Problem set: a 66-residue minibinder against a YqgE/AlgH family protein

The target is a bacterial YqgE/AlgH family protein.
Target sequence: MSYASQFIIARPSLQDPNFQQTVILLLQHDPSGAFGLVVNRPLPPQAWTLPFPLYLGGPCKSEGLLMLHGHQEWMDLQSQKEKQIVPGIFIGDEECVKQATQQHAEETTGRFLMMTGYAGWGPGQLESEISQGAWALVKATSENLFEINAEDKWASLLPSIIPQPSDN
Starting binder sequence: RSEARDRIERFGFVFVPLEDFVERVRERFRRRRDDDDDDEEEEEEEEQFLALLLELRAIIYYLYNN

Here is the predicted structure of the unmutated complex.
């Protein structure tokens, strides 16, 4: 079973500083392991002069820039198919980075995350962590990725632990 | 650790290799300036973009070495 293209949400019991209170978009999950991006940890804005936040996508160093965006109009139809994670969420290429950084682009009203770093899991590791109650699974949507502030994302997306009448 | 590195290589198209990206834009900018026949506004935009990429590279380098 693959959990790719879903969010995993760190449950409160997860105390690892690398992952506590994280929302992670899974890009790959198969028998060889998993690969994901933390989408709610921007670097503090006072440390640089960038026109957008830079996100820490996880504890593993990447050699490049990672981009998630919701601007299908930045891409041709073939690229849209190849780079789509779910409807409205795409992996960006160099042209997408350029589009997002242009001062005069009126459609750059947000809806992108510029990132470095990633999270990785070895074979069976993510499944074990889920079975131990470390992560909740939540559908990934463009609204949940781009329209909830980073600081609110974890609490907004974490499934309720308050009993509902139908839950007993 | 090495498993994480292997996975990132499998997803090479997920990452924009920042060092290569900077060099491609720098070369494109240098050629446009040498030709000197085109839109000055477009040249200024490329210069600003290159400056942004250099800032990103510096920040990422700092993060990985601190």
């Amino acid at each position: 079973m693959s959990y790719a293209s879903q969010f995993i949400i760190a449950r409160p019991s997860l105390q690892d500083p690398n992952f506590q209170q994280t929302v992670i978009l899974l890009l790959q999950h198969d028998p060889s392991g998993a690969f994901g991006l933390v989408v709610n940890r921007p670097l503090p804005p006072q440390a640089w002069t960038l026109p957008f936040p830079l996100y820490l996508g996880g504890p593993c160093k990447s050699e490049g820039l990672l981009m998630l965006h919701g601007h299908q109009e930045w891409m041709d139809l073939q690229s849209q198919k190849e780079k789509q994670i779910v409807p409205g969420i795409f992996i960006g290429d160099e042209e997408c980075v350029k589009q997002a950084t242009q001062q005069h682009a009126e459609e750059t009203t947000g809806r992108f995350l510029m990132m470095t770093g990633y999270a990785g899991w070895g074979p069976g590791q993510l499944e074990s962590e889920i079975s131990q109650g470390a992560w909740a699974l939540v559908k990934a949507t463009s609204e949940n990725l781009f329209e909830i502030n980073a600081e609110d994302k974890w609490a907004s997306l974490l499934p309720s632990i308050i009993p509902q009448p139908s839950d007993n | 650790r090495s498993e994480a590195r292997d996975r990132i290589e499998r997803f090479g198209f997920v990452f924009v290799p920042l060092e290569d990206f900077v060099e491609r834009v720098r070369e494109r900018f240098r050629r446009r300036r040498d030709d000197d026949d085109d839109d000055e506004e477009e040249e200024e935009e490329e210069e600003q973009f290159l400056a942004l990429l250099l800032e990103l590279r510096a920040i990422i380098y700092y993060l990985y070495n601190n």
Every structure and every effect described here is a computer model's estimate of the interface, and none of it has been checked by experiment.

1. Q: The starting binder is the current lead. The first candidate carries R7Y/F11W, both in helix 1. Arg7 uses its side chain to hydrogen-bond to the backbone of target Ala34 and Trp121, while Phe11 packs against target Gln28 and Phe35. What do two new aromatic rings do here?
A: Predicted binding is essentially unchanged, so the current lead stays. Tyr7 now lies along target Gln28, Ser32, Gly33, Ala34 and Phe35, and Trp11 covers Leu27 and Gln28 and hydrogen-bonds to Gln28. The added aromatic contact probably offsets the hydrogen bonds lost with Arg7.

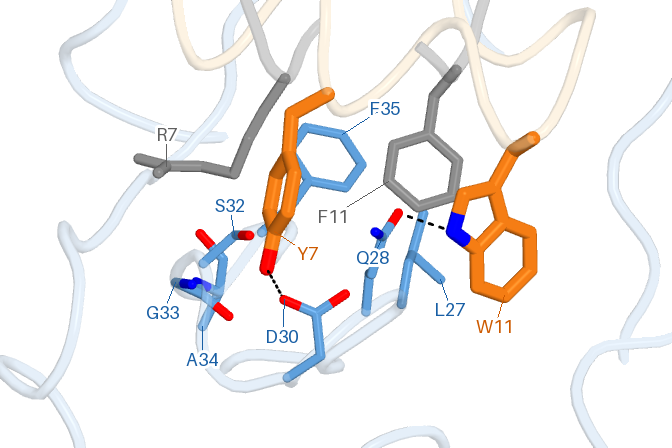
R7Y and F11W, with the old side chains in gray, the new ones in orange and target residues including Gln28, Ala34 and Phe35 in blue. Throughout, dashed lines are the polar contacts of just the one model drawn; the discussion ignores those that don't recur across predictions.

2. Q: The next candidate makes F13L/R24M. Phe13, in helix 1, packs on target Lys83 and hydrogen-bonds to it through its own backbone. Arg24, in helix 2, forms a salt bridge with target Glu94. Can two uncharged, flexible side chains take over?
A: The modelled interface deteriorates, and the current lead is kept. Leu13 leaves Lys83 for target Leu27, Phe35 and Ile91, and Met24 still touches Glu94 but has no charge to offer it. The missing salt bridge is a likely cost, though the pair cannot show how much each replacement contributes.

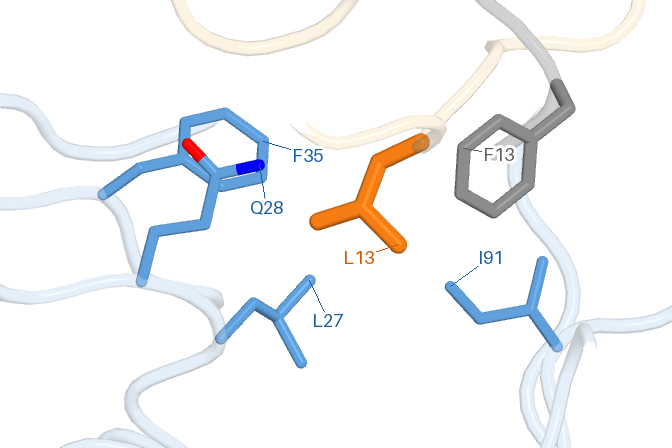
F13L beside target Leu27, Gln28, Phe35 and Ile91.

3. Q: Now R10Q/F21A is tried on the same lead. Arg10, in helix 1, pairs with target Asp30 in a salt bridge and hydrogen-bonds to Ser32. Phe21, in helix 2, packs on target Glu94 and Val97. What happens when one loses its charge and the other its ring?
A: The change is computed to be unfavorable, and the current lead stands. Neither Gln10 nor Ala21 keeps a lasting contact with the target. Binder Arg7 does swing into a salt bridge with Asp30, but that apparently falls short of replacing what the two larger side chains supplied.

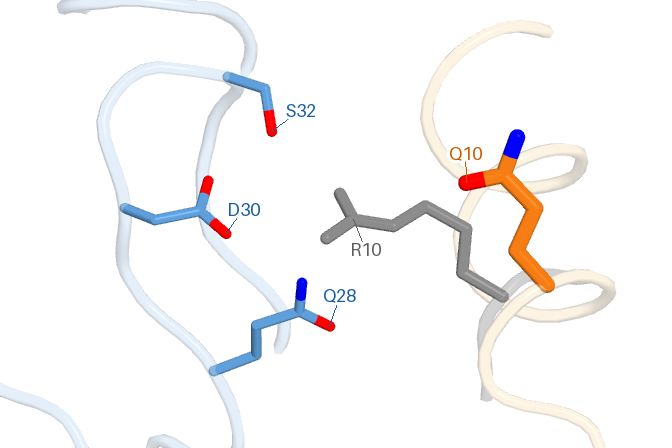
R10Q near target Gln28, Asp30 and Ser32.

4. Q: This candidate combines E3D/I8W, both in helix 1. Glu3 only grazes target Gly122 and Pro123, and Ile8 packs on target Tyr118. Does a much larger ring at position 8 help, with a shorter acid at position 3?
A: The model sees no real difference, and the current lead remains. Asp3 makes no stable contact, while Trp8 trades Tyr118 for target Phe35 and Leu66. One hydrophobic contact seems to have been exchanged for another of similar worth.

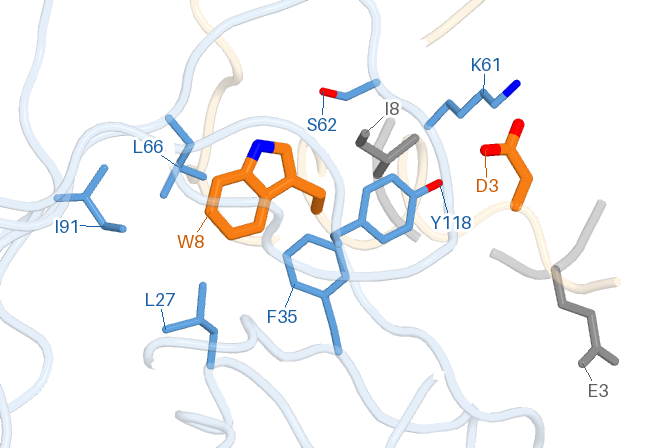
I8W and E3D, with target residues including Phe35, Leu66 and Tyr118.

5. Q: F13Y/L18Q comes next. Phe13 holds the same Lys83 contacts as before, and Leu18, in helix 2, comes only marginally near target Glu63 and Gly64. How costly can one added hydroxyl and one polar side chain be?
A: A large predicted loss follows, and the current lead is unchanged. The model cannot place either new side chain reliably, so there are no new contacts to read. The modest contacts of the old residues do not explain so large a drop, and the two replacements cannot be told apart.

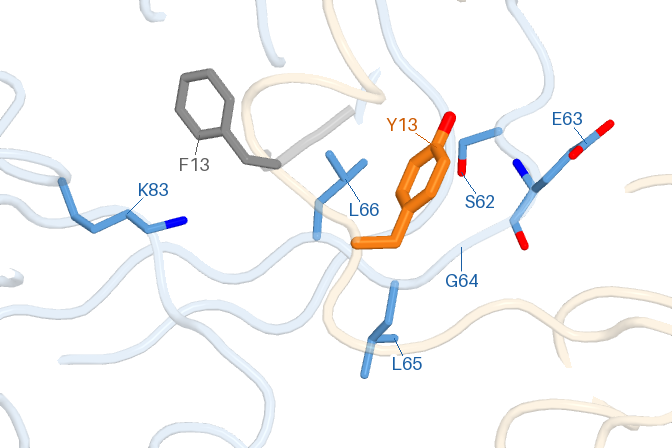
F13Y near target residues including Leu65, Leu66 and Lys83.

6. Q: The candidate L56Y/Y64L alters helix 3 twice. Leu56 packs on target Leu50, Phe52 and Leu65. Tyr64 packs on target Lys61 and hydrogen-bonds to it through its backbone, while its side chain hydrogen-bonds to Thr116 and to the backbone of Ser62 and Gly117. Can the aromatic residue move from one site to the other?
A: Predicted binding is greatly reduced, and the current lead holds. Neither new residue settles into a trustworthy position. A leucine side chain cannot form hydrogen bonds, which may account for part of the loss, but the share due to Tyr56 is unknown.

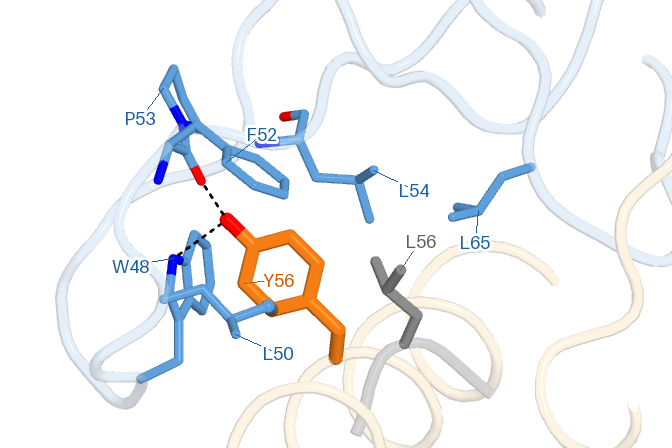
L56Y near target residues including Leu50, Phe52 and Leu65.

7. Q: F21D/E46R changes charge at two sites. Phe21 packs on target Glu94 and Val97, and Glu46, in helix 3, forms a salt bridge with target Lys98. What follows when an acid faces Glu94 and a base faces Lys98?
A: The modelled interface worsens, and the current lead is retained. The poses of Asp21 and Arg46 are too uncertain to interpret. Each replacement brings a charge toward a target residue of the same sign, so repulsion is a reasonable suspect.

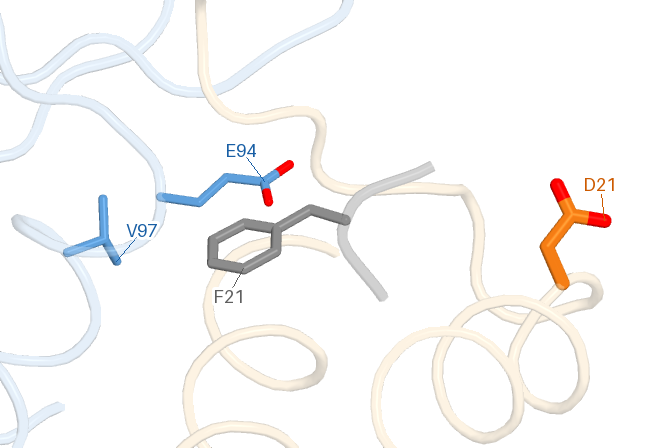
F21D beside target Glu94 and Val97.

8. Q: Here L52A/L56A trims two leucines of helix 3. Leu52 packs on target Pro51, Phe52 and Thr101, and Leu56 on target Leu50, Phe52 and Leu65. Is the full length of these side chains needed?
A: A predicted loss results, so the current lead does not change. No dependable contacts can be assigned to either alanine. Alanine is much smaller than leucine, and the hydrophobic target surface is probably left less well covered.

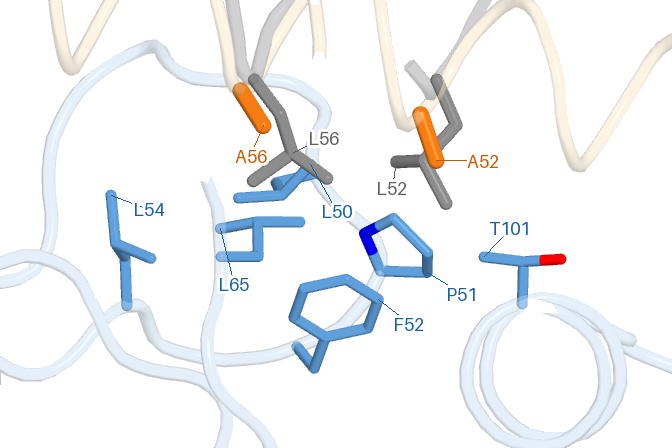
L52A and L56A near target residues including Leu50, Phe52, Leu65 and Thr101.

9. Q: The candidate E46N/F49L also works on helix 3. Glu46 has its salt bridge with target Lys98, and Phe49 packs on target Val97, Lys98 and Thr101. What if the charge goes and the ring becomes a leucine?
A: Predicted binding is improved, and this candidate becomes the current lead. Asn46 makes no firm contact, and Leu49 keeps Lys98 and Thr101 but gives up Val97. Elsewhere, Leu18 now packs on target Leu65 and Glu45 hydrogen-bonds to Gln102. The local contacts shrink, so they do not plainly explain the gain.

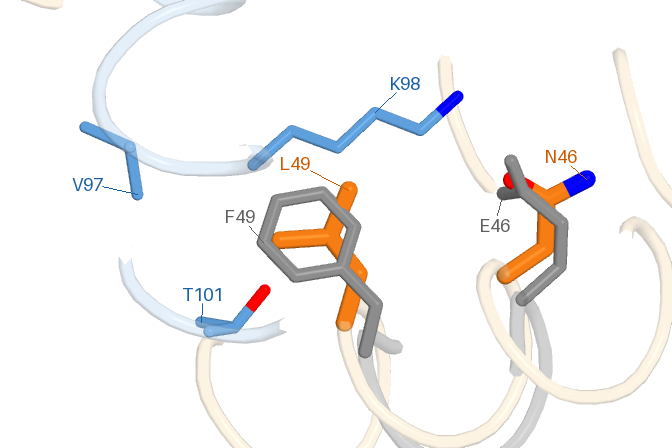
F49L and E46N near target Val97, Lys98 and Thr101.

10. Q: On the new lead, L18I/L56Q is tested. Leu18 packs on target Leu65, and Leu56 on target Leu50, Leu54 and Leu65. Will a branched residue and a polar one serve as well?
A: The modelled interface deteriorates sharply, and the current lead stays. Neither side chain has a credible position. Glutamine's polar end is a poor match for a cluster of target leucines, which may be the larger problem, although Ile18 cannot be cleared.

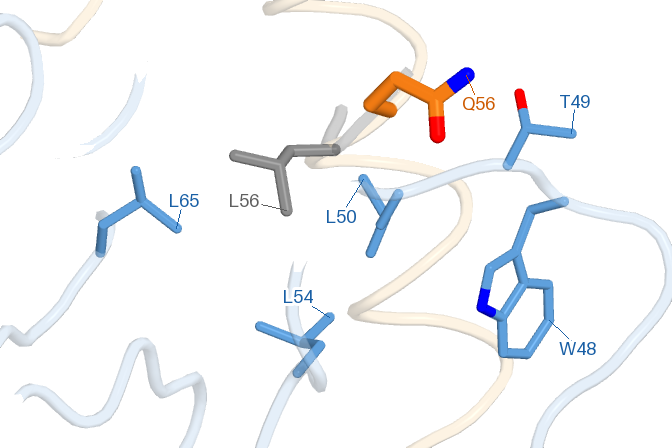
L56Q near target residues including Leu50, Leu54 and Leu65.

11. Q: I8G/R24M follows. Ile8 now packs on target Phe35, and Arg24 keeps its salt bridge with target Glu94. What remains once both side chains are replaced?
A: The pair is computed to be unfavorable, and the current lead is kept. Gly8 has no side chain and no lasting contact, and Met24 rests on Glu94 without a salt bridge. Losing a hydrophobic contact and a charge pair together is a plausible cause.

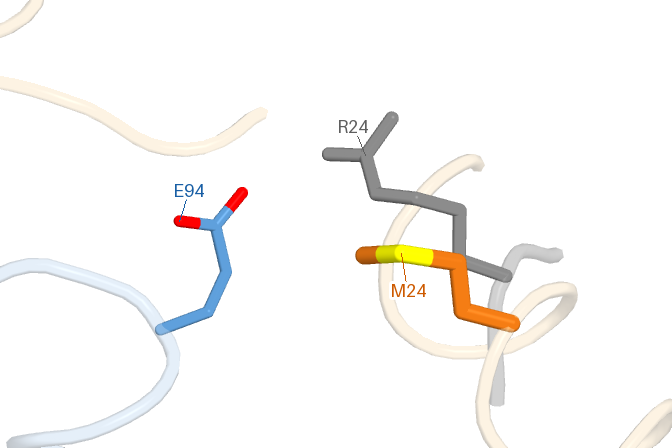
R24M beside target Glu94.

12. Q: This candidate carries V14Y/Y64W. Val14, in helix 1, packs on target Phe35 and Leu66. Tyr64 packs on target Lys61 and hydrogen-bonds to it through its backbone, and its side chain hydrogen-bonds to Thr116 and to the backbone of Gly117. Is there room for larger aromatic residues?
A: There is a predicted gain, and both replacements pass into the current lead. Tyr14 reaches target Leu27, Gln28, Phe35 and Ile91 and hydrogen-bonds to Gln28. Trp64 spreads over target Leu56, Pro59, Cys60, Lys61 and Gly117 and keeps a hydrogen bond to Thr116. Wider aromatic coverage probably helps, but the credit belongs to the pair.

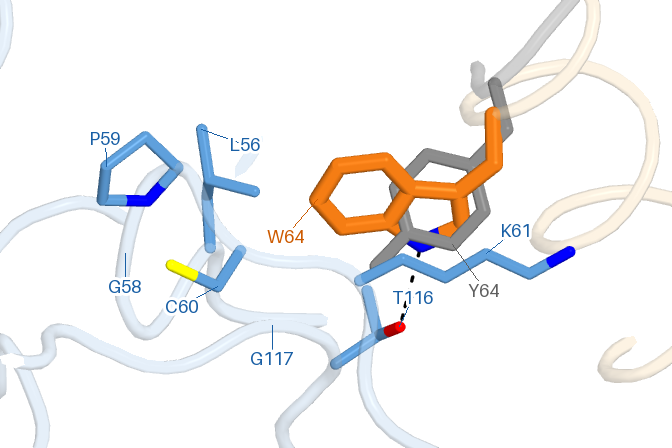
Y64W near target residues including Pro59, Lys61, Thr116 and Gly117.

13. Q: Next is L18R/L56V. Leu18 packs on target Leu65, and Leu56 on target Leu50, Phe52, Leu54 and Leu65. Can a charge sit at one site and a slightly shorter hydrophobic residue at the other?
A: Predicted binding falls steeply, and the current lead is unaltered. The model is unsure where both side chains lie. A charged arginine suits target Leu65 poorly, which may contribute, but the effect of Val56 is not isolated.

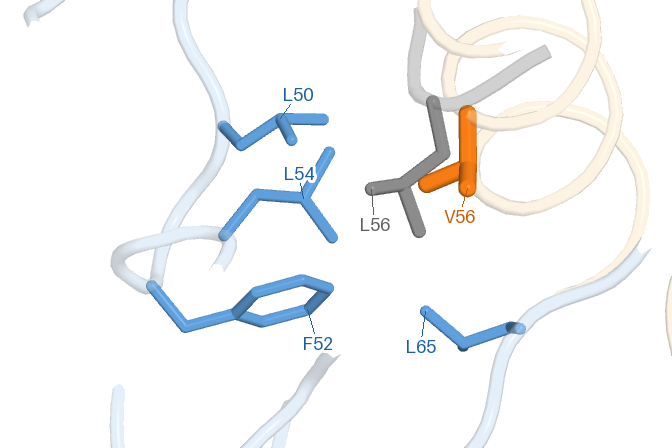
L56V near target Leu50, Phe52, Leu54 and Leu65.

14. Q: R24M/E55R touches two polar contacts. Arg24 forms its salt bridge with target Glu94. Glu55, in helix 3, packs on target Trp48, Thr49 and Leu50, and its side chain hydrogen-bonds to both the side chain and the backbone of Thr49. Are these charges replaceable?
A: The model computes a severe loss, and the current lead stands. No clear contacts emerge for Met24 or Arg55. Methionine cannot form the salt bridge with Glu94, a likely part of the cost, while the share from position 55 stays open.

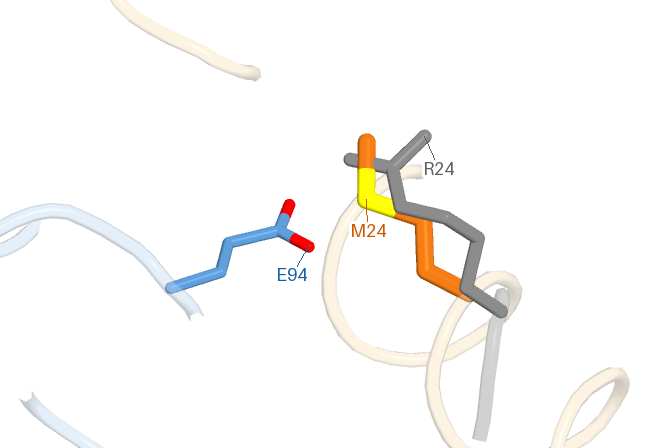
R24M beside target Glu94.

15. Q: The candidate F11A/I60P pairs a small residue with a rigid one. Phe11 packs on target Gln28 and Phe35, and Ile60, inside helix 3, packs on target Thr116. What does each site tolerate?
A: The modelled interface is badly weakened, and the current lead remains. Neither residue can be located with confidence. Proline commonly disrupts a helix, so Pro60 may disturb much of helix 3, though the lost ring at position 11 could matter too.

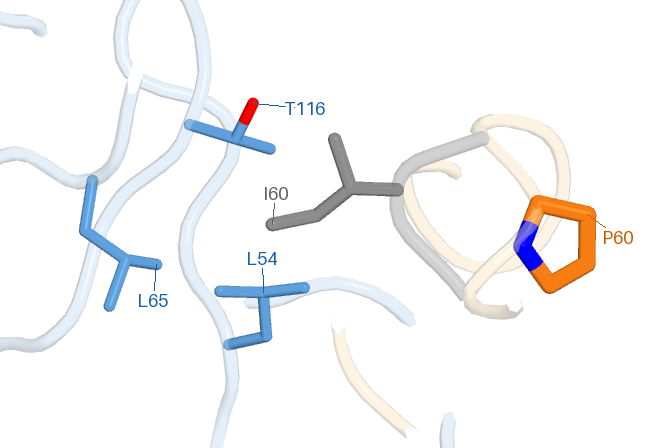
I60P near target Leu54, Leu65 and Thr116.

16. Q: F11Y/V16I makes two modest changes. Phe11 packs on target Gln28 and Phe35. Val16, in the loop after helix 1, shares a backbone-to-backbone hydrogen bond with target Leu65 and packs on Asp93 and Glu94. Can a hydroxyl and one extra carbon matter?
A: The modelled interface improves, and the candidate becomes the current lead. Tyr11 keeps the same two neighbors. Ile16 keeps the backbone hydrogen bond and packs on Leu65 and Asp93, no longer on Glu94. The slightly larger isoleucine may cover Leu65 better, but neither replacement is isolated.

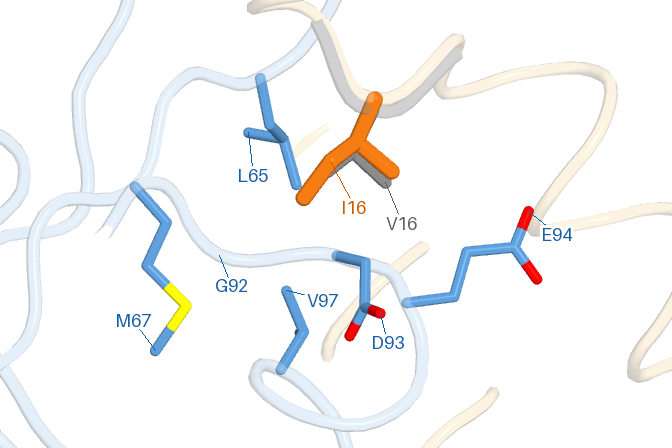
V16I near target residues including Leu65, Asp93 and Glu94.

With no further candidates, this lead is the overall best, and its predicted binding is far better than the start's. It carries F11Y, V14Y, V16I, E46N, F49L and Y64W.
Final binder sequence: RSEARDRIERYGFYFIPLEDFVERVRERFRRRRDDDDDDEEEEEENEQLLALLLELRAIIYYLWNN

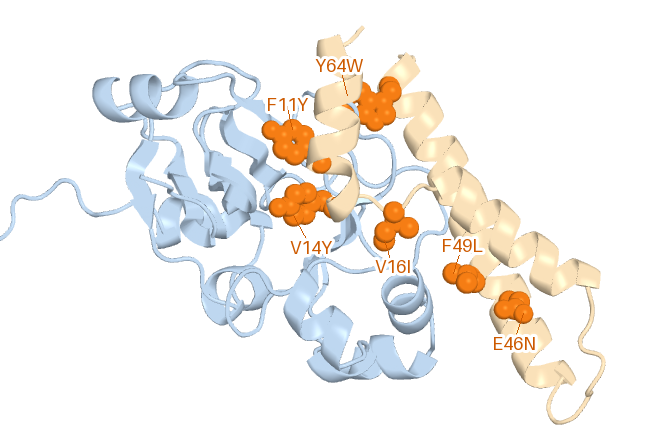
The whole final complex, with the target in pale blue, the binder in pale orange and the side chains that differ from the start as orange spheres.

What does this target want from a binder? Every replacement was made in a pair, so these lessons are what the predictions favor, not proven rules. Around target Gln28 and Phe35, they favor aromatic residues at positions 11 and 14. Phe13 is best left alone, since both leucine and tyrosine there belong to losing pairs. Against target Leu50, Leu54 and Leu65, position 56 should stay leucine: tyrosine, alanine, glutamine and valine all appear in losing pairs. Leu18 and Leu52 also look worth keeping, as does isoleucine at position 16. Position 64 favors a large aromatic residue that can hydrogen-bond to target Thr116. Arg24 should remain to pair with Glu94, as methionine loses in three different pairings, and Arg10 suits Asp30. Phe21 is preferred over alanine or aspartate. The salt bridge from position 46 to Lys98 appears dispensable, at least alongside Leu49. Avoid proline within helix 3, polar or shortened side chains facing the target's leucines, and new acids beside Glu94.